The target is a Roadblock/LAMTOR2 domain-containing protein from Chloroflexota.

Target sequence: MGMKDILASAIENVPGVKLAGVVGTDGLGVEMLLNDVDANFSKDVAEVELGGLAAAAAGAASRLKAGQVRDVAVETDNATYLASQIIPGYFAVLAVNGGGNLGRARFALKQLVVKLQDTL

Starting minibinder sequence: SVEELEDFLDVVLSLGLEEGDVKMVQEYFELMKKKKDYKEQVQAFLDILDELEKHVDMSKISEENRELFQELKDYLKSLQ

Computed backbone of the complex, before any changes:
Amino acid sequence: MGMKDILASAIENVPGVKLAGVVGTDGLGVEMLLNDVDANFSKDVAEVELGGLAAAAAGAASRLKAGQVRDVAVETDNATYLASQIIPGYFAVLAVNGGGNLGRARFALKQLVVKLQDTL
Amino acid sequence: SVEELEDFLDVVLSLGLEEGDVKMVQEYFELMKKKKDYKEQVQAFLDILDELEKHVDMSKISEENRELFQELKDYLKSLQ
């Protein structure tokens, strides 16, 4: 099962998911799928912004000598953006609508990380 | 961590359970939180899932949600 199929499955099976993707911390956009019903921005914008977020988290952790980033969460008025490290330098990302089941989304992200390791 | 267990409760509550089963799970979850350490809490959560499986007609749960239920059980077992 390839990376796109794994990400598409998350969009299809997790209620309220706005996007699912894989981003690199050094500017390598790997894959991004948007749920077209809720998309207010292009996948290119999502890759840049979420890749930047992952890079900032990794950079901060490095400068603070905190080790590897495990998880990042950004809760906004309209959505929650979640990111988890798959392997050093690569993050799985998932965004859910505001008011969605955040615990379900976090569990889905844990499973994405496991499934995506072999695709990198 | 205790936050992870709350995420797992959210997963269980997303399965499309009947209202009585939802209340039962929530009550058992509160008892589980009184355990002294995380390992005992994880075991209590697994016991909640086993009890739920006995009382719920699983044929009324979608195949996707039955798979989700099993994935959650497997994950919790891996924490033991």
């Amino acid at each position: 099962m390839g990376m796109k199929d794994i990400l598409a499955s998350a969009i299809e099976n997790v209620p309220g998911v706005k996007l699912a993707g894989v981003v690199g911390t050094d500017g390598l956009g790997v894959e991004m799928l948007l749920n077209d019903v809720d998309a207010n921005f292009s996948k290119d914008v999502a890759e840049v912004e979420l890749g930047g977020l992952a890079a900032a988290a990794a950079g901060a952790a490095s400068r603070l000598k905190a080790g590897q980033v495990r998880d990042v969460a950004v809760e906004t008025d309209n959505a929650t953006y979640l990111a988890s490290q798959i392997i050093p330098g690569y993050f799985a990302v998932l965004a859910v609508n505001g008011g969605g089941n955040l615990g379900r989304a976090r569990f889905a992200l844990k499973q994405l990380v496991v499934k995506l390791q072999d695709t990198l | 961590s205790v936050e992870e267990l709350e995420d797992f409760l959210d997963v269980v509550l997303s399965l499309g359970l009947e209202e009585g089963d939802v209340k039962m799970v929530q009550e058992y979850f509160e008892l589980m939180k009184k355990k002294k350490d995380y390992k005992e809490q994880v075991q209590a959560f697994l016991d909640i899932l086993d009890e739920l499986e006995k009382h719920v007609d699983m044929s009324k749960i979608s195949e996707e949600n039955r798979e989700l239920f099993q994935e959650l059980k497997d994950y919790l077992k891996s924490l033991q």

Nothing here rests on measurement; all structures and outcomes are predicted.

Does E71→Y, in binder helix 4, improve recognition of the target? No, predicted recognition worsens. Binder E71 lies against target F107, and with tyrosine in its place the complex cannot be modelled reliably. An aromatic ring might seem a natural partner for phenylalanine, but its bulk may fit poorly here. The starting design remains the parent, the best design so far and the one each new candidate is built from and compared with.

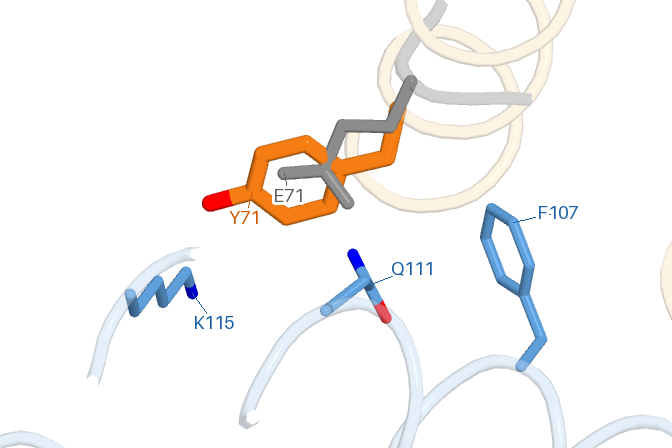
E71→Y beside target F107, Q111 and K115, with the old side chain gray, the new one orange and target residues blue. In every panel, a dashed line is a polar contact in that particular model; some don't hold up in repeat predictions, and the text doesn't count them.

Would M32→L in helix 2, with H55→N in helix 3, count as affinity maturation? No, predicted affinity stays about flat. Neither position holds a lasting contact with the target before or after. Binder F8 picks up a contact with target K110, to no evident benefit, and the parent is kept.

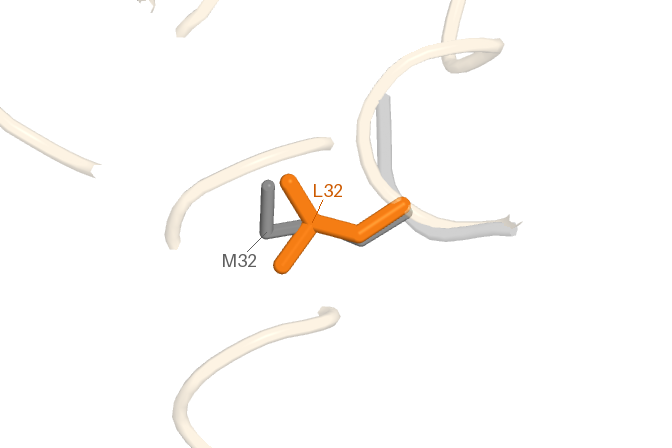
M32→L, with the old binder laid onto the new pose and no target residue near enough to draw.

Is the combination of V11→T, L68→D and L72→M favourable for binding? No, it is predicted to be highly unfavourable. In the parent, V11 on helix 1 and L68 on helix 4 both rest against target R104 and F107, while L72 also meets F107. The candidate has no dependable binding pose. Putting polar and charged groups into this hydrophobic cluster is a likely cause, though the mutations cannot be judged separately.

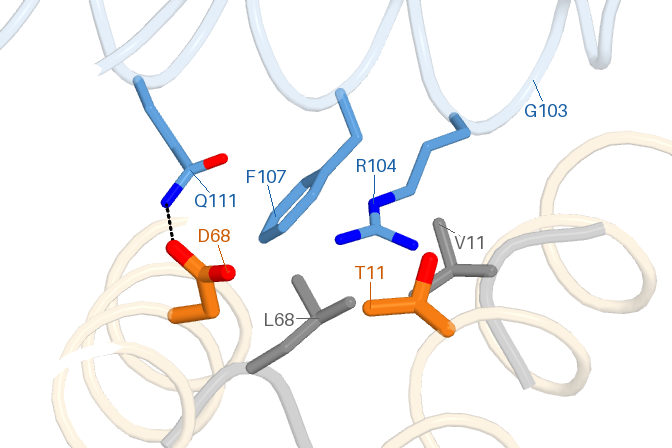
V11→T and L68→D near target G103, R104, F107 and Q111.

What do E71→L and L72→K do to binding? They are predicted to impair it severely. Both original helix 4 residues touch target F107, and the mutated binder cannot be placed with confidence. Lysine may bring a charge where the ring needs a nonpolar neighbour, a cost that the new leucine next door would not necessarily repay.

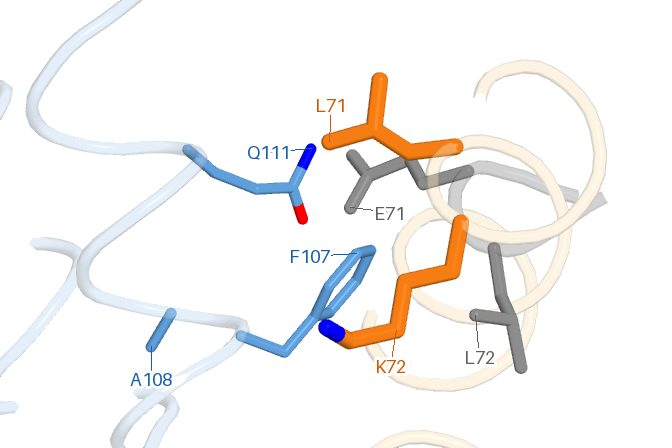
E71→L and L72→K, laid onto the parent's pose, near target F107, A108 and Q111.

Would the binder bind better or worse after E4→Q, L68→Y and E71→L? Much worse, according to the prediction. Binder E4 forms a salt bridge with target K110, which neutral glutamine cannot reproduce, and binder L68 and E71 both border target F107. Lost charge pairing and crowding by tyrosine are plausible causes, but the new pose is too uncertain to tell.

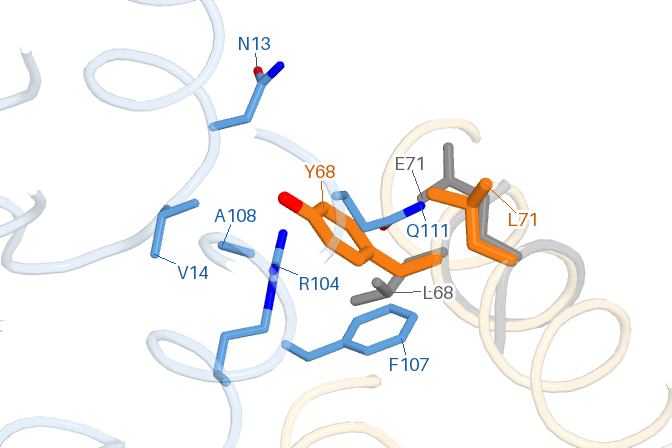
L68→Y and E71→L, laid onto the parent's pose, with target residues including N13, R104 and F107.

Is binding up, down or flat after L5→F in helix 1 and E64→P in helix 4? Predicted binding is up. Binder E64 only grazes target N13, and neither P64 nor either residue at position 5 keeps a steady hold on the target, so the contacts do not explain the gain. An effect on the binder's own fold is possible. Both mutations pass into the new parent.

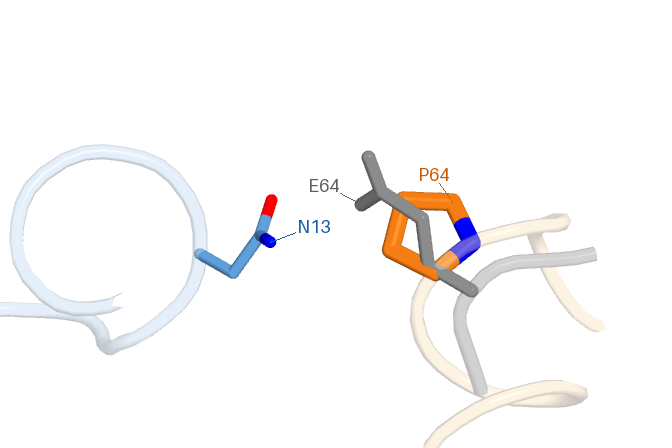
E64→P near target N13.

Does Y75→Q, in helix 4, confer improved recognition? No, modelled recognition worsens sharply. Binder Y75 lies against target F107 and K110, whereas glutamine reaches only F107. Binder E4 also loses its packing and salt bridge with K110, and a new contact between binder S14 and target R104 does not compensate. The tyrosine ring may both cover target surface and hold the lysine where E4 can reach it.

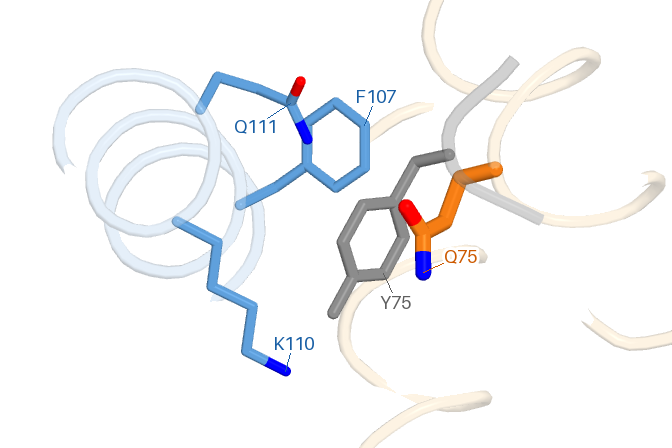
Y75→Q beside target F107, K110 and Q111.

Would E71→Q with L72→V be considered affinity-maturing? No, the pair greatly erodes predicted affinity. Both positions still touch target F107, and binder N65 gains a hydrogen bond to target R104. However, the salt bridge that E71 makes with target K115 in this parent disappears, and the shorter valine may fill the space beside F107 less well. Either could contribute.

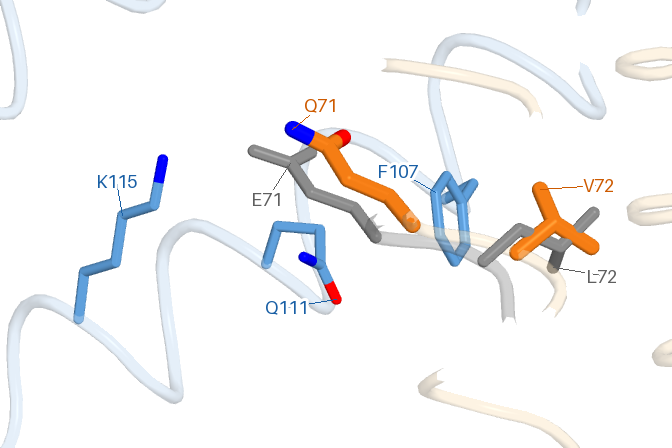
E71→Q and L72→V beside target F107, Q111 and K115.

Could E3→R, in helix 1, be called a favourable mutation? It is predicted to be roughly neutral. Binder E3 has no regular partner on the target. Arginine brings a positive charge close to target R106, and the bridge from binder E71 to target K115 is lost. That this costs so little suggests the bridge is dispensable. The parent keeps E3.

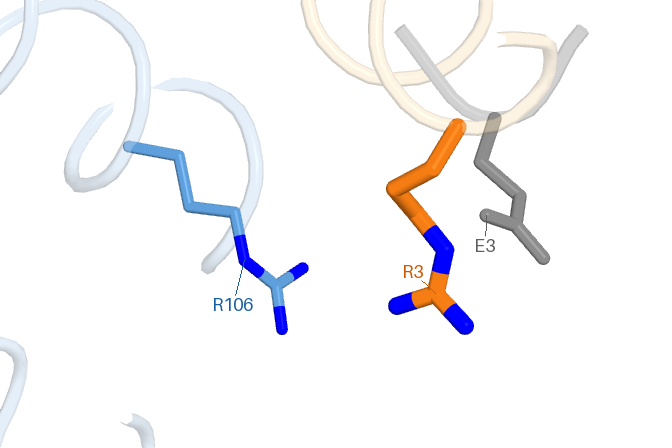
E3→R near target R106.

What happens to binding with F8→Q, V11→D and L72→F? It is heavily impaired in the prediction. Binder F8, V11 and L72 all gather around target F107, with V11 also meeting target R104, and no convincing pose emerges once they are replaced. Aspartate could in principle pair with the arginine, but losing the nonpolar face of helix 1 probably matters more. The effect of the larger residue at 72 cannot be separated out.

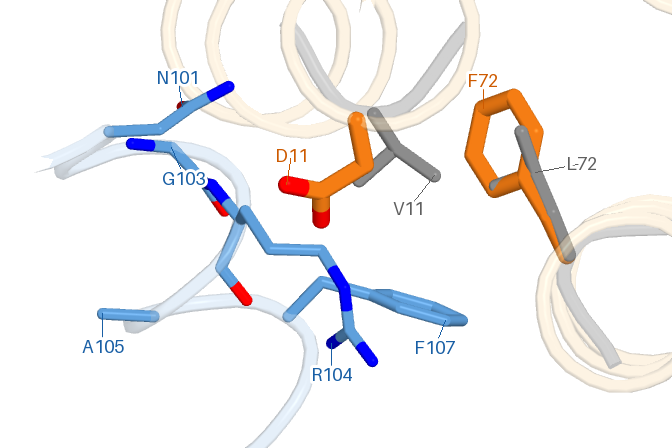
V11→D and L72→F, laid onto the parent's pose, with target residues including G103, R104 and F107.

Would binding be better or worse after L13→M? Neither; it is expected to be similar. Although position 13 is on helix 1, neither leucine nor methionine there engages the target consistently. This mild exchange of nonpolar side chains is not carried forward.

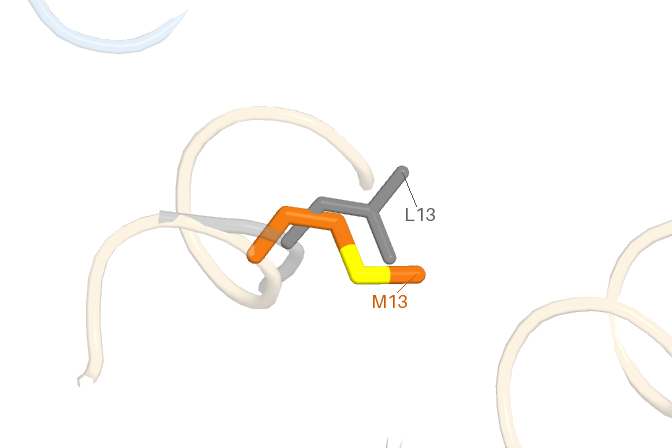
L13→M, with no target residue close enough to show.

Up, down or flat: where does binding go after L68→A? Up, in the prediction. Binder L68 presses against target R104 and F107, while alanine only brushes R104. Elsewhere, binder P64 settles against target N13 and binder N65 gains a hydrogen bond to R104, although binder E71 loses its contact with F107. A small side chain may let this end of helix 4 sit more comfortably against the target. This candidate becomes the parent.

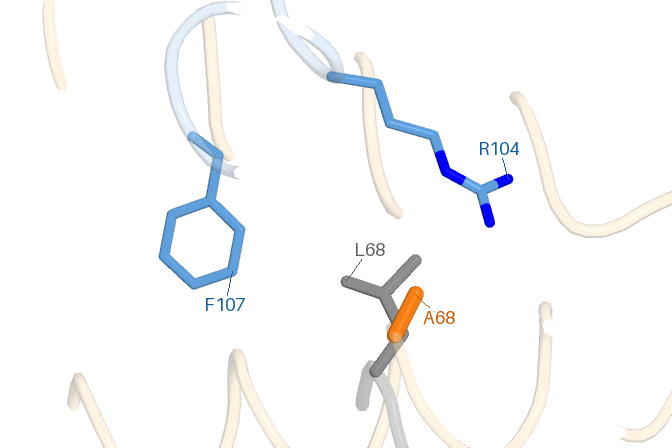
L68→A beside target R104 and F107.

Does P64→Y give better recognition of the target? No, predicted recognition is far poorer. Proline touches target N13, while tyrosine reaches target N13, V14 and R104, and binder D10 adds packing against target N101. These broader contacts do not account for the loss. Proline's constrained backbone may be more useful here than a large side chain, and the parent retains it.

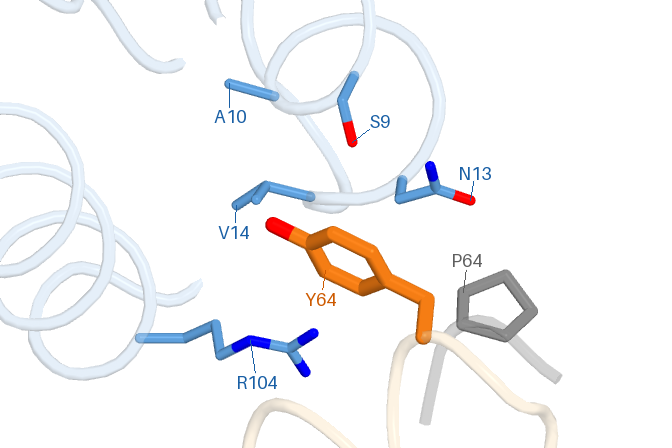
P64→Y with target residues including N13, V14 and R104.

Would D7→Y together with N65→D mature affinity? No, computed affinity falls steeply. Binder D7 sits against target G103 and R106 and forms a salt bridge with the latter, while binder N65 hydrogen-bonds to target R104. The candidate's placement is unresolved. Aspartate at 65 looks compatible with an arginine, so suspicion falls on the bulky, uncharged tyrosine at 7, but neither mutation is tested alone.

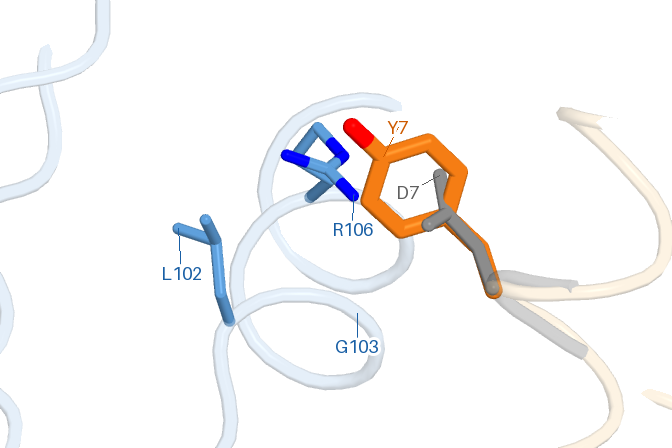
D7→Y, laid onto the parent's pose, near target L102, G103 and R106.

Are V22→K and Y28→K in helix 2, with E67→K in helix 4, favourable for binding? Yes, the set is predicted to be favourable. Positions 22 and 28 make no sustained target contact in either design, and position 67 just skims target N13 as either glutamate or lysine. The contacts offer no explanation, and no single lysine can take the credit. All three join the parent.

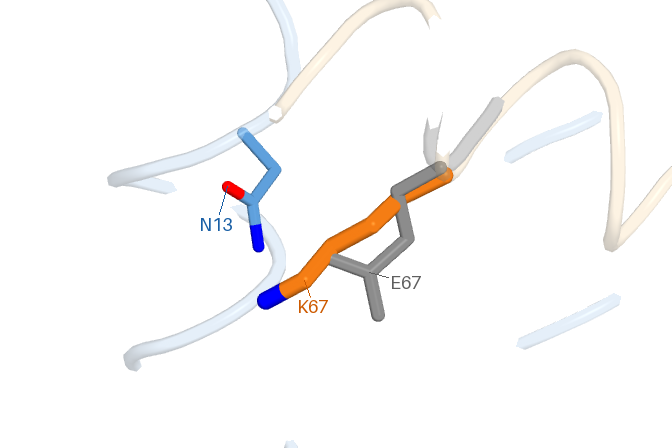
E67→K near target N13.

How do A68→D and Y75→W affect binding? They greatly impair predicted binding. Where alanine scarcely meets target R104 and F107, aspartate lies against R104 and forms a salt bridge with it. Tryptophan keeps the tyrosine's contacts with target F107 and K110 and adds Q111 and V114. Yet binder D7 loses its bridge to target R106, binder P64 leaves target N13, and the hydrogen bond from binder S14 moves from target R104 to N101. The larger side chains may gain locally while shifting the rest of the interface.

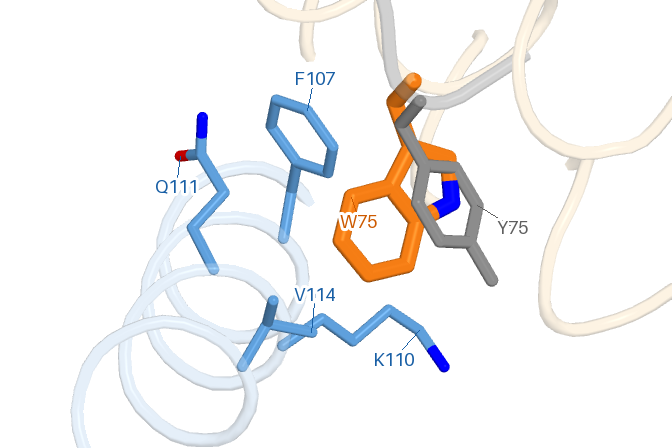
Y75→W beside target F107, K110, Q111 and V114.

Would the binder fare better or worse with E4→Q and L72→D? It is expected to bind far worse. The parent's E4 pairs with target K110 and its L72 rests on target F107, whereas the candidate yields no trustworthy pose. Removing a useful charge while placing a carboxylate against a hydrophobic ring could do harm at both sites, and the parent stands.

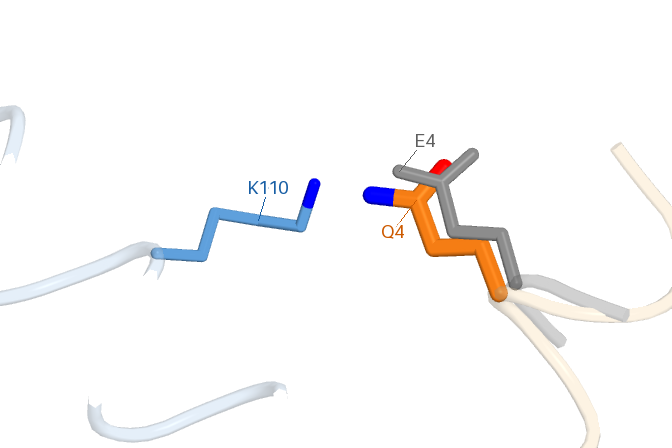
E4→Q, laid onto the parent's pose, near target K110.

The best design overall carries L5→F, V22→K, Y28→K, E64→P, E67→K and L68→A, and is predicted to bind far better than the starting design.

Final sequence: SVEEFEDFLDVVLSLGLEEGDKKMVQEKFELMKKKKDYKEQVQAFLDILDELEKHVDMSKISEPNRKAFQELKDYLKSLQ

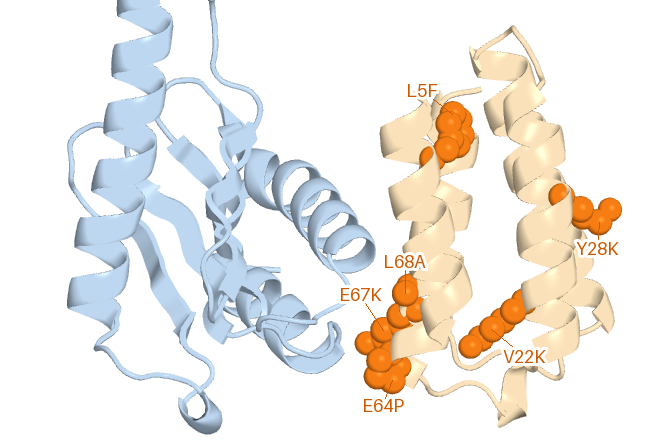
The whole final complex, with the target pale blue, the binder pale orange and side chains that differ from the start as orange spheres.

The predictions favour a binder whose helices 1 and 4 enclose target F107 with nonpolar and aromatic side chains: F8, V11, L72 and Y75, with E71 alongside in the final model. The most direct evidence is for tyrosine at 75, where glutamine alone is very costly. Every candidate that alters 8, 11 or 72 also does far worse, though always with other mutations present.

Around this core, the favoured design meets a positively charged target surface with acidic and polar groups. Binder E4 pairs with target K110 and binder D7 with target R106, while the bridge from binder E71 to target K115 appears less important. Binder D10 hydrogen-bonds with target N101 and the backbone of G103, and binder S14 and N65 hydrogen-bond to target R104. Nearby, the predictions prefer a small alanine at binder position 68 and proline at 64, beside target N13.

They argue against charged or polar replacements in the hydrophobic core, against removing the acids at 4 and 7, and against tyrosine at 64 or 71. Positions away from the interface tolerate mutation much better. A larger side chain or a new salt bridge is no guarantee of better predicted binding, so each is best judged by what happens to the whole interface.